# A minibinder against UPF0125 protein DEX10_04355

The target is UPF0125 protein DEX10_04355, from unclassified Betaproteobacteria.

Target sequence: MLNEGIVNGQIKIYVAWAEGAAVREAEILIPRGTSIGQLRDSPIFQACVPPEIRALAAGLGVWGRVRSESYPLRPRDRVEIYQPLKADPKEQRRRRAR

Starting binder sequence: MLDEKYEEAYEIVIASYAAFKGISPEEALRRLLAGEDEQLQAAARNQIEDAERGEPLSPADPYRLGSGPERRRARREYRRILRRARRRQ

No experiment stands behind the structures or binding outcomes described here; all are computed predictions.

## Candidate 1

Substituting I to F at position 12 and D to F at position 50 in the binder greatly weakens predicted binding. In the starting design, the first incumbent, I12 in helix 1 rests against target G64 and R65. D50 in helix 3 forms salt bridges with target R67 and R74 and a hydrogen bond with target Y71. The candidate has no reliable pose; lost charge pairing, added bulk or both may be responsible.

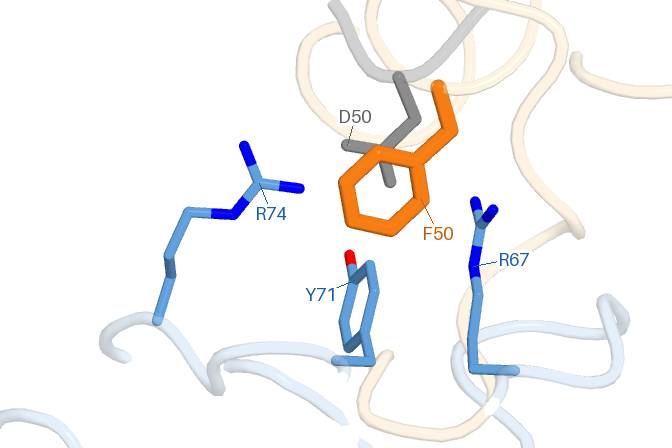
D to F at position 50, overlaid on the incumbent's pose, with the old side chain gray, the new one orange and target R67, Y71 and R74 blue. In every panel, a dashed line is a polar contact in that particular model; the description keeps to bonds found in a majority of the models.

## Candidate 2

F to L at position 20 with N to S at position 46 probably leaves the binder holding far less tightly, by prediction. The incumbent's F20 in helix 1 lies against target V23, R78 and E80, while N46 in helix 3 hydrogen-bonds to target R74 and D77. Both replacements are smaller and may fall short of these partners, but no dependable pose shows this.

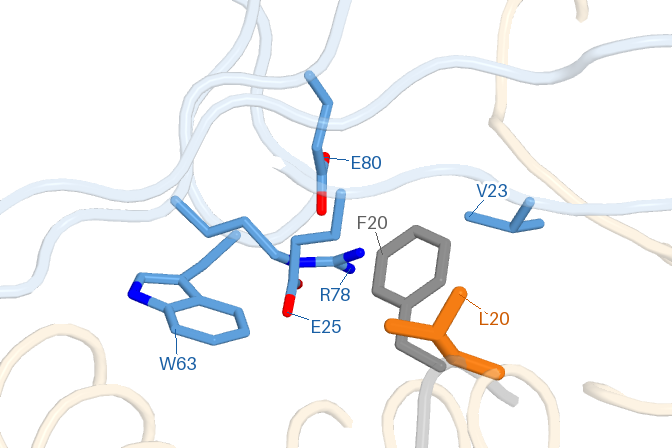
F to L at position 20, with target V23, E25, W63, R78 and E80.

## Candidate 3

The computed effect of V to I at position 13 is about neutral. This helix 1 valine only grazes target W63, and isoleucine makes no steady contact, so the extra methylene apparently has little to act on. Binder Q47 loses a hydrogen bond to target R67 at no evident cost. The incumbent stays.

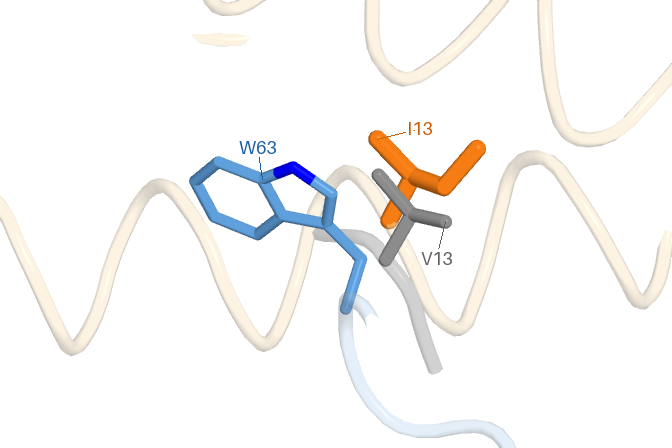
V to I at position 13, with target W63.

## Candidate 4

Q to F at position 39 with G to V at position 66 is expected to weaken binding greatly. The incumbent's Q39 in helix 3 meets target Y14 and W63, and its loop residue G66 brushes target A18. The candidate cannot be placed with confidence. Phenylalanine removes a polar group and valine restricts a flexible backbone, and either could matter.

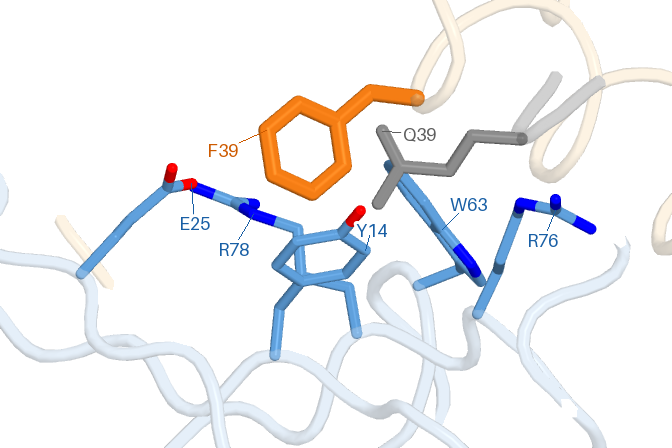
Q to F at position 39, with target Y14, E25, W63, R76 and R78.

## Candidate 5

A to Q at position 43, applied to the incumbent, yields a looser binder in the prediction. A43 in helix 3 sits against target W63. No reliable pose emerges with glutamine, but this lone substitution suggests that the space beside the indole suits a methyl group better than a long polar chain.

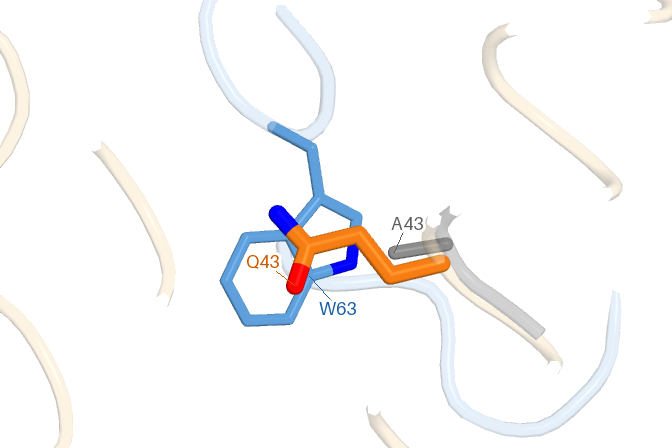
A to Q at position 43, overlaid on the incumbent's pose, with target W63.

## Candidate 6

Substituting Q to T at position 39 and A to W at position 43 weakens modelled binding. Both original helix 3 residues touch target W63, and the candidate's placement is uncertain. Crowding at position 43 would agree with candidate 5, although the shorter, branched threonine may also contribute.

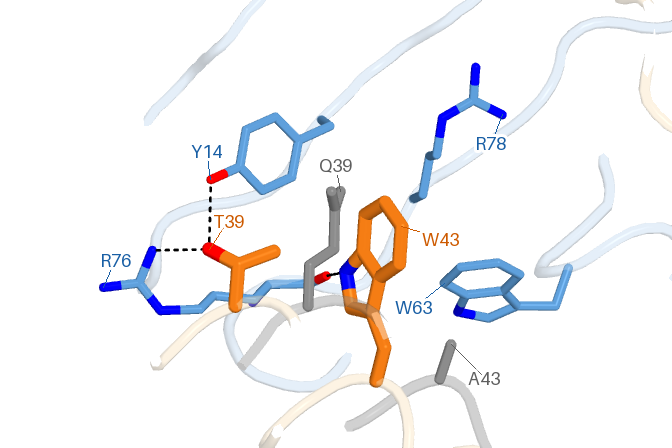
A to W at position 43 and Q to T at position 39, with target Y14, W63, R76 and R78.

## Candidate 7

Y to W at position 17 with F to Q at position 20 probably loosens the binder's predicted hold. In the incumbent's helix 1, Y17 leans on target W63 and F20 covers target V23, R78 and E80. With no trustworthy new pose, the cost of enlarging one ring cannot be separated from that of removing the other.

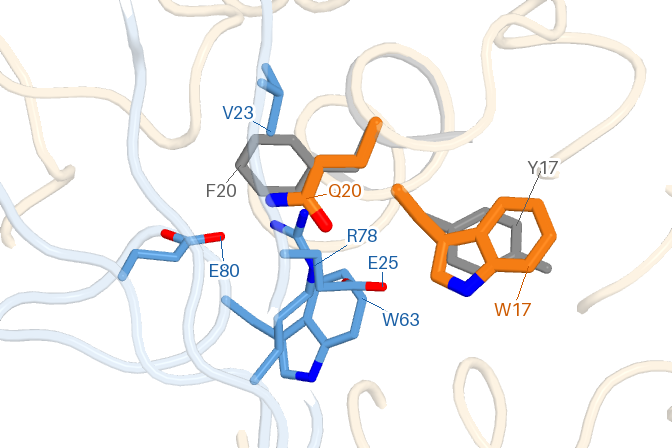
F to Q at position 20 and Y to W at position 17, overlaid on the incumbent's pose, with target V23, E25, W63, R78 and E80.

## Candidate 8

The predicted effect of R to Q at position 64 is about neutral. This loop residue keeps its backbone-to-backbone hydrogen bond with target Q83 but loses a second hydrogen bond to the same residue. The arginine side chain therefore seems dispensable. The starting design remains the incumbent.

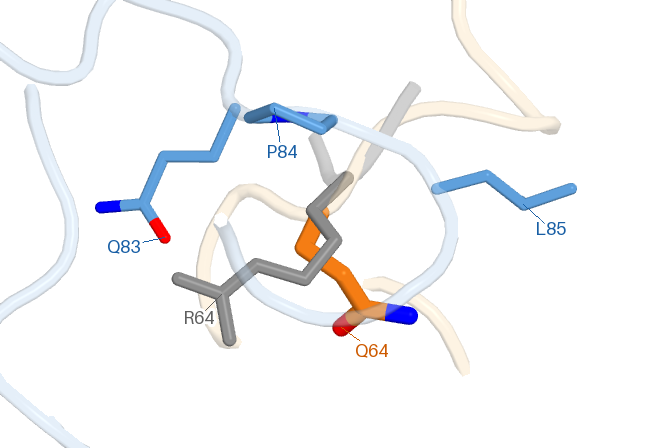
R to Q at position 64, with target Q83, P84 and L85.

## Candidate 9

P to D at position 62 is expected to improve binding. Either residue merely skims target L85 from the binder's loop, so direct contact does not explain the gain. Elsewhere, binder V13 settles against target W63, and binder L57 trades packing on target R65 for a backbone hydrogen bond to it. Binder Q47 and D50 each lose a contact with target R67. Removing proline may let the loop relax. This candidate becomes the incumbent.

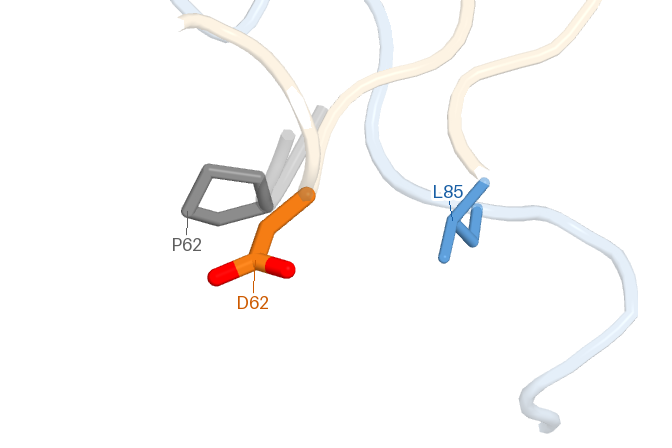
P to D at position 62, with target L85.

## Candidate 10

L to F at position 65 and R to F at position 71, applied together, yield a tighter binder in the model. In the loop, L65 lies against target A16, W17, E80 and Y82, whereas F65 finds no steady partner. In helix 4, R71 scarcely reaches target Y82, whereas F71 covers target G64, where the lack of a side chain may let a ring approach closely.

Binder S16 also gains a hydrogen bond to target R78, while binder D50 and A60 lose some packing. Neither substitution can be credited alone, and both are carried forward.

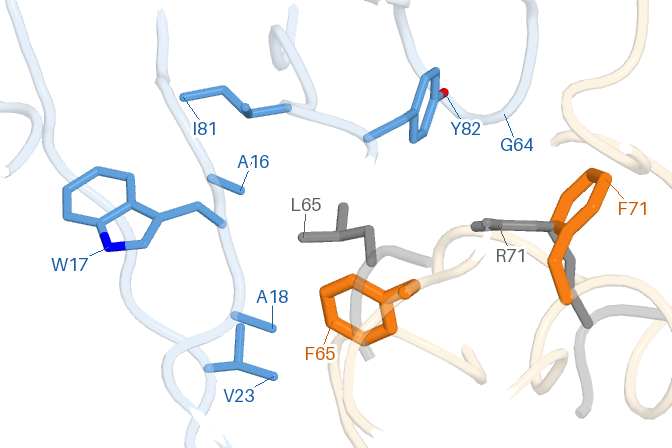
L to F at position 65 and R to F at position 71, with target A16, W17, A18, V23, G64, I81 and Y82.

## Candidate 11

Y to E at position 17 with R to K at position 64 probably leaves the binder holding more tightly, as computed. Binder E17 preserves the tyrosine's contact with target W63 and adds a salt bridge to target R78. K64 keeps the backbone bond to target Q83 and the packing against L85, but gives up arginine's other contacts.

The new charge pair is a plausible, though not isolated, cause. Binder D50 also gains a salt bridge to target R65, while some helix 1 packing is lost and binder K21 nears the like-charged target R78. Both substitutions join the incumbent.

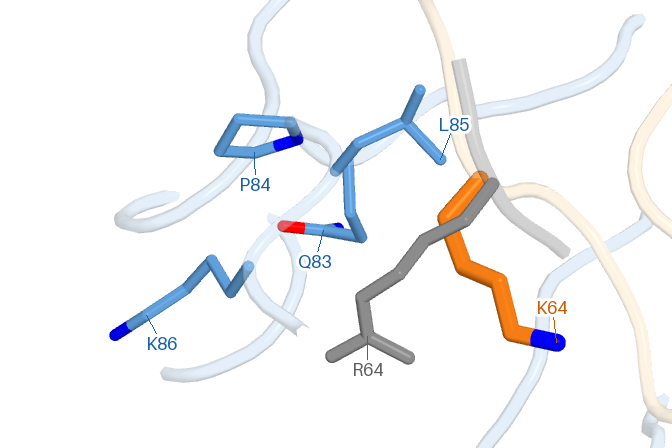
R to K at position 64, with target Q83, P84, L85 and K86.

## Candidate 12

The modelled effect of P to A at position 25 with F to L at position 65 is about neutral. Position 25 in helix 2 has no steady target contact either way. Binder F65, which now touches target A16, E80 and Y82, gives way to a leucine touching only Y82. Its ring thus appears unnecessary in this background, but the incumbent stands.

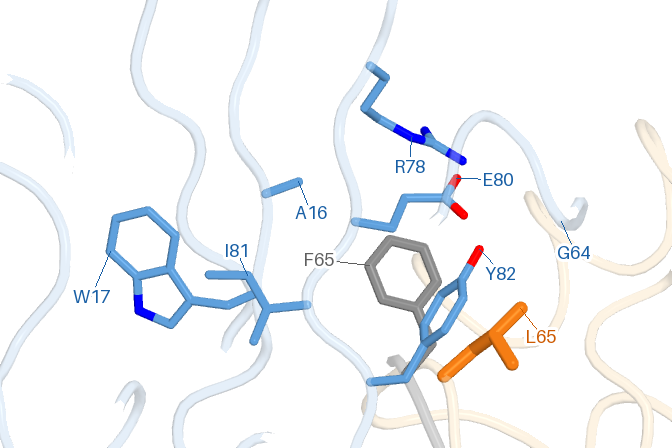
F to L at position 65, with target A16, W17, G64, R78, E80, I81 and Y82.

## Candidate 13

G to L at position 66 with R to E at position 72 is expected to weaken binding greatly. Where the loop glycine hardly meets the target, leucine presses against target A16, W17, A18 and V23. In helix 4, position 72 loses a marginal contact with target L85, and binder E70 loses its packing there. The contacts do not readily explain so large a drop. As in candidate 4, the loop may need glycine's backbone freedom, although the charge reversal could also be responsible.

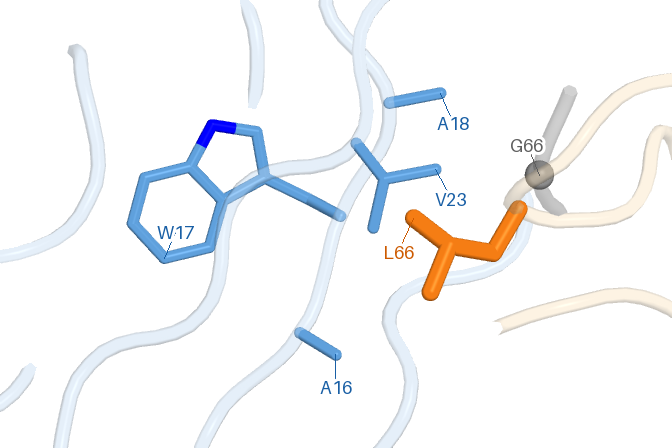
G to L at position 66, with target A16, W17, A18 and V23.

## Candidate 14

F to K at position 20 and D to P at position 62, applied together, yield a far looser predicted binder. No reliable pose remains. Lysine replaces a ring lying on target A16, V23 and R78, and its charge could repel that arginine. Proline also undoes the gain of candidate 9, so both substitutions are suspect.

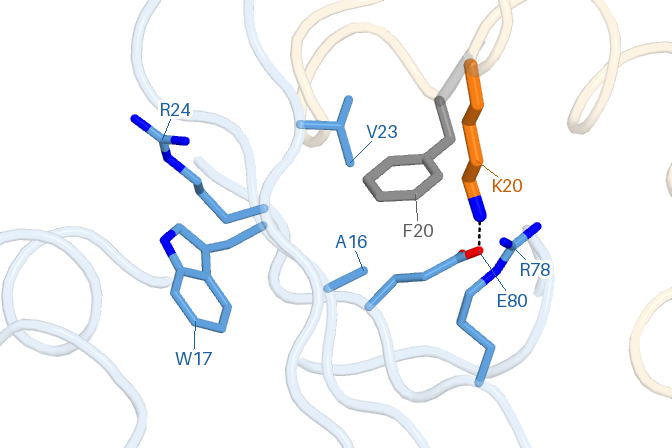
F to K at position 20, with target A16, W17, V23, R24, R78 and E80.

## Candidate 15

Substituting E to D at position 7 and Q to E at position 39 strengthens predicted binding. Position 7 in helix 1 makes no steady target contact before or after. Binder Q39 touches target Y14 and W63 and hydrogen-bonds to target E25; E39 instead lies against target Y14 and R76, with a hydrogen bond to the first and a salt bridge to the second. A carboxylate plausibly suits this basic patch, though it is not tested alone. Both substitutions pass into the incumbent.

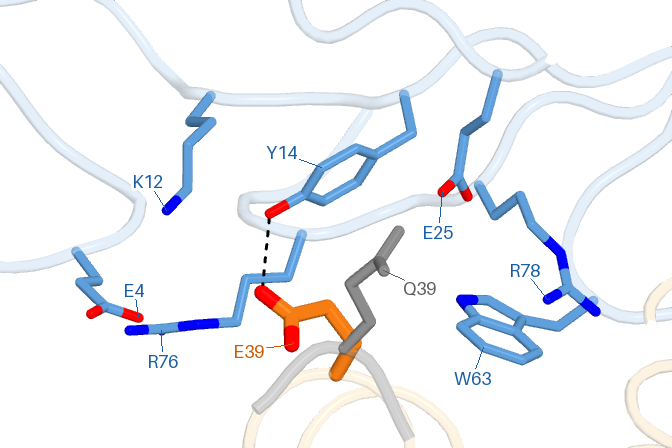
Q to E at position 39, with target E4, K12, Y14, E25, W63, R76 and R78.

## Candidate 16

S to W at position 16 with L to I at position 40 probably leaves the binder holding less tightly, in the model. S16 in helix 1 hydrogen-bonds to target G64, R78 and E80. Tryptophan packs more broadly, across target W63, G64, E80 and Y82, but bonds only to E80. In helix 3, I40 loses leucine's faint contact with target W63, and binder E39 lets go of target Y14. Bulk may be disrupting a polar network, and the incumbent stays.

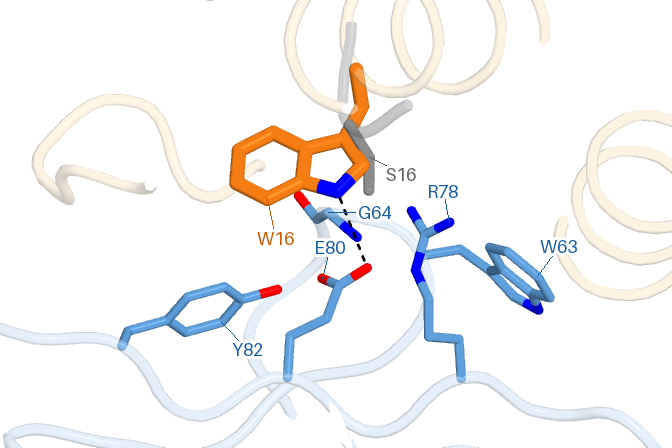
S to W at position 16, with target W63, G64, R78, E80 and Y82.

## Candidate 17

The computed effect of A to L at position 60 with Y to E at position 63 is strongly negative. In the binder's loop, L60 keeps alanine's backbone bond to target G64 and adds packing there. Y63 rests on target A58, V66 and Y82, whereas E63 leaves that patch and only grazes target L85. Binder K64 shifts its backbone pairing from target Q83 to L85. A charge probably suits this largely nonpolar patch poorly, although leucine may also displace the loop. Neither substitution is kept.

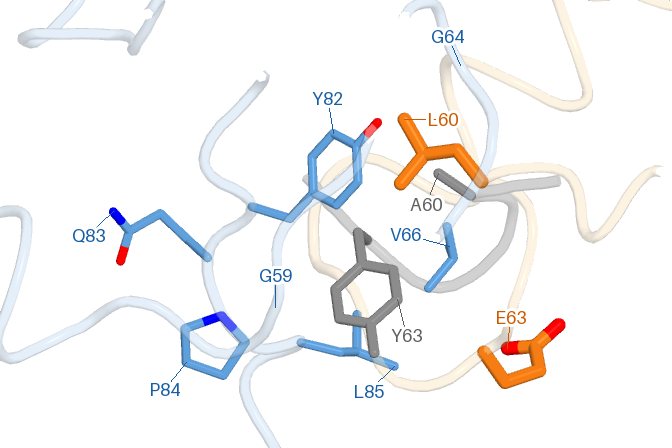
A to L at position 60 and Y to E at position 63, with target G59, G64, V66, Y82, Q83, P84 and L85.

## The resulting design

The best design is candidate 15, predicted to bind far better than the start. It carries E to D at position 7, Y to E at 17, Q to E at 39, P to D at 62, R to K at 64, L to F at 65 and R to F at 71.

Final binder sequence: MLDEKYDEAYEIVIASEAAFKGISPEEALRRLLAGEDEELQAAARNQIEDAERGEPLSPADDYKFGSGPEFRRARREYRRILRRARRRQ

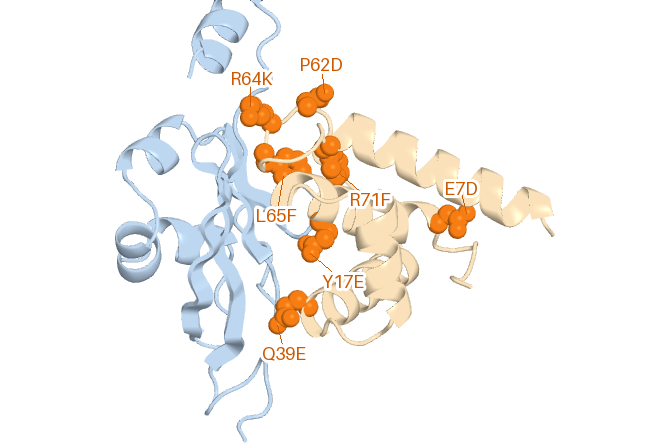
The final complex, with the target pale blue, the binder pale orange and side chains that differ from the start as orange spheres.

## What the target wants from a binder

The predictions favor acidic side chains facing the target's arginines. Binder E17 pairs with target R78, binder E38 and E39 with target R76, and binder D50 with target R65, R67 and R74. Beside target W63, they favor small residues at binder positions 16 and 43: a hydrogen-bonding serine and an alanine. Aromatic rings cover other surfaces, with binder F20 on the patch around target V23, binder Y63 on target A58, V66 and Y82, and binder F71 on target G64.

The binder's loop holds on through its backbone, with positions 58, 60 and 64 pairing with target V66, G64 and Q83. Aspartate is favored over proline at position 62, the only gain traced to a single substitution, while positions 64 and 65 tolerate some variation.

The predictions disfavor enlarging binder A43. On the weaker evidence of paired substitutions, they also disfavor adding bulk at S16 or G66, removing the rings of F20 or Y63, and removing the charge of D50. More packing alone does not ensure tighter predicted binding.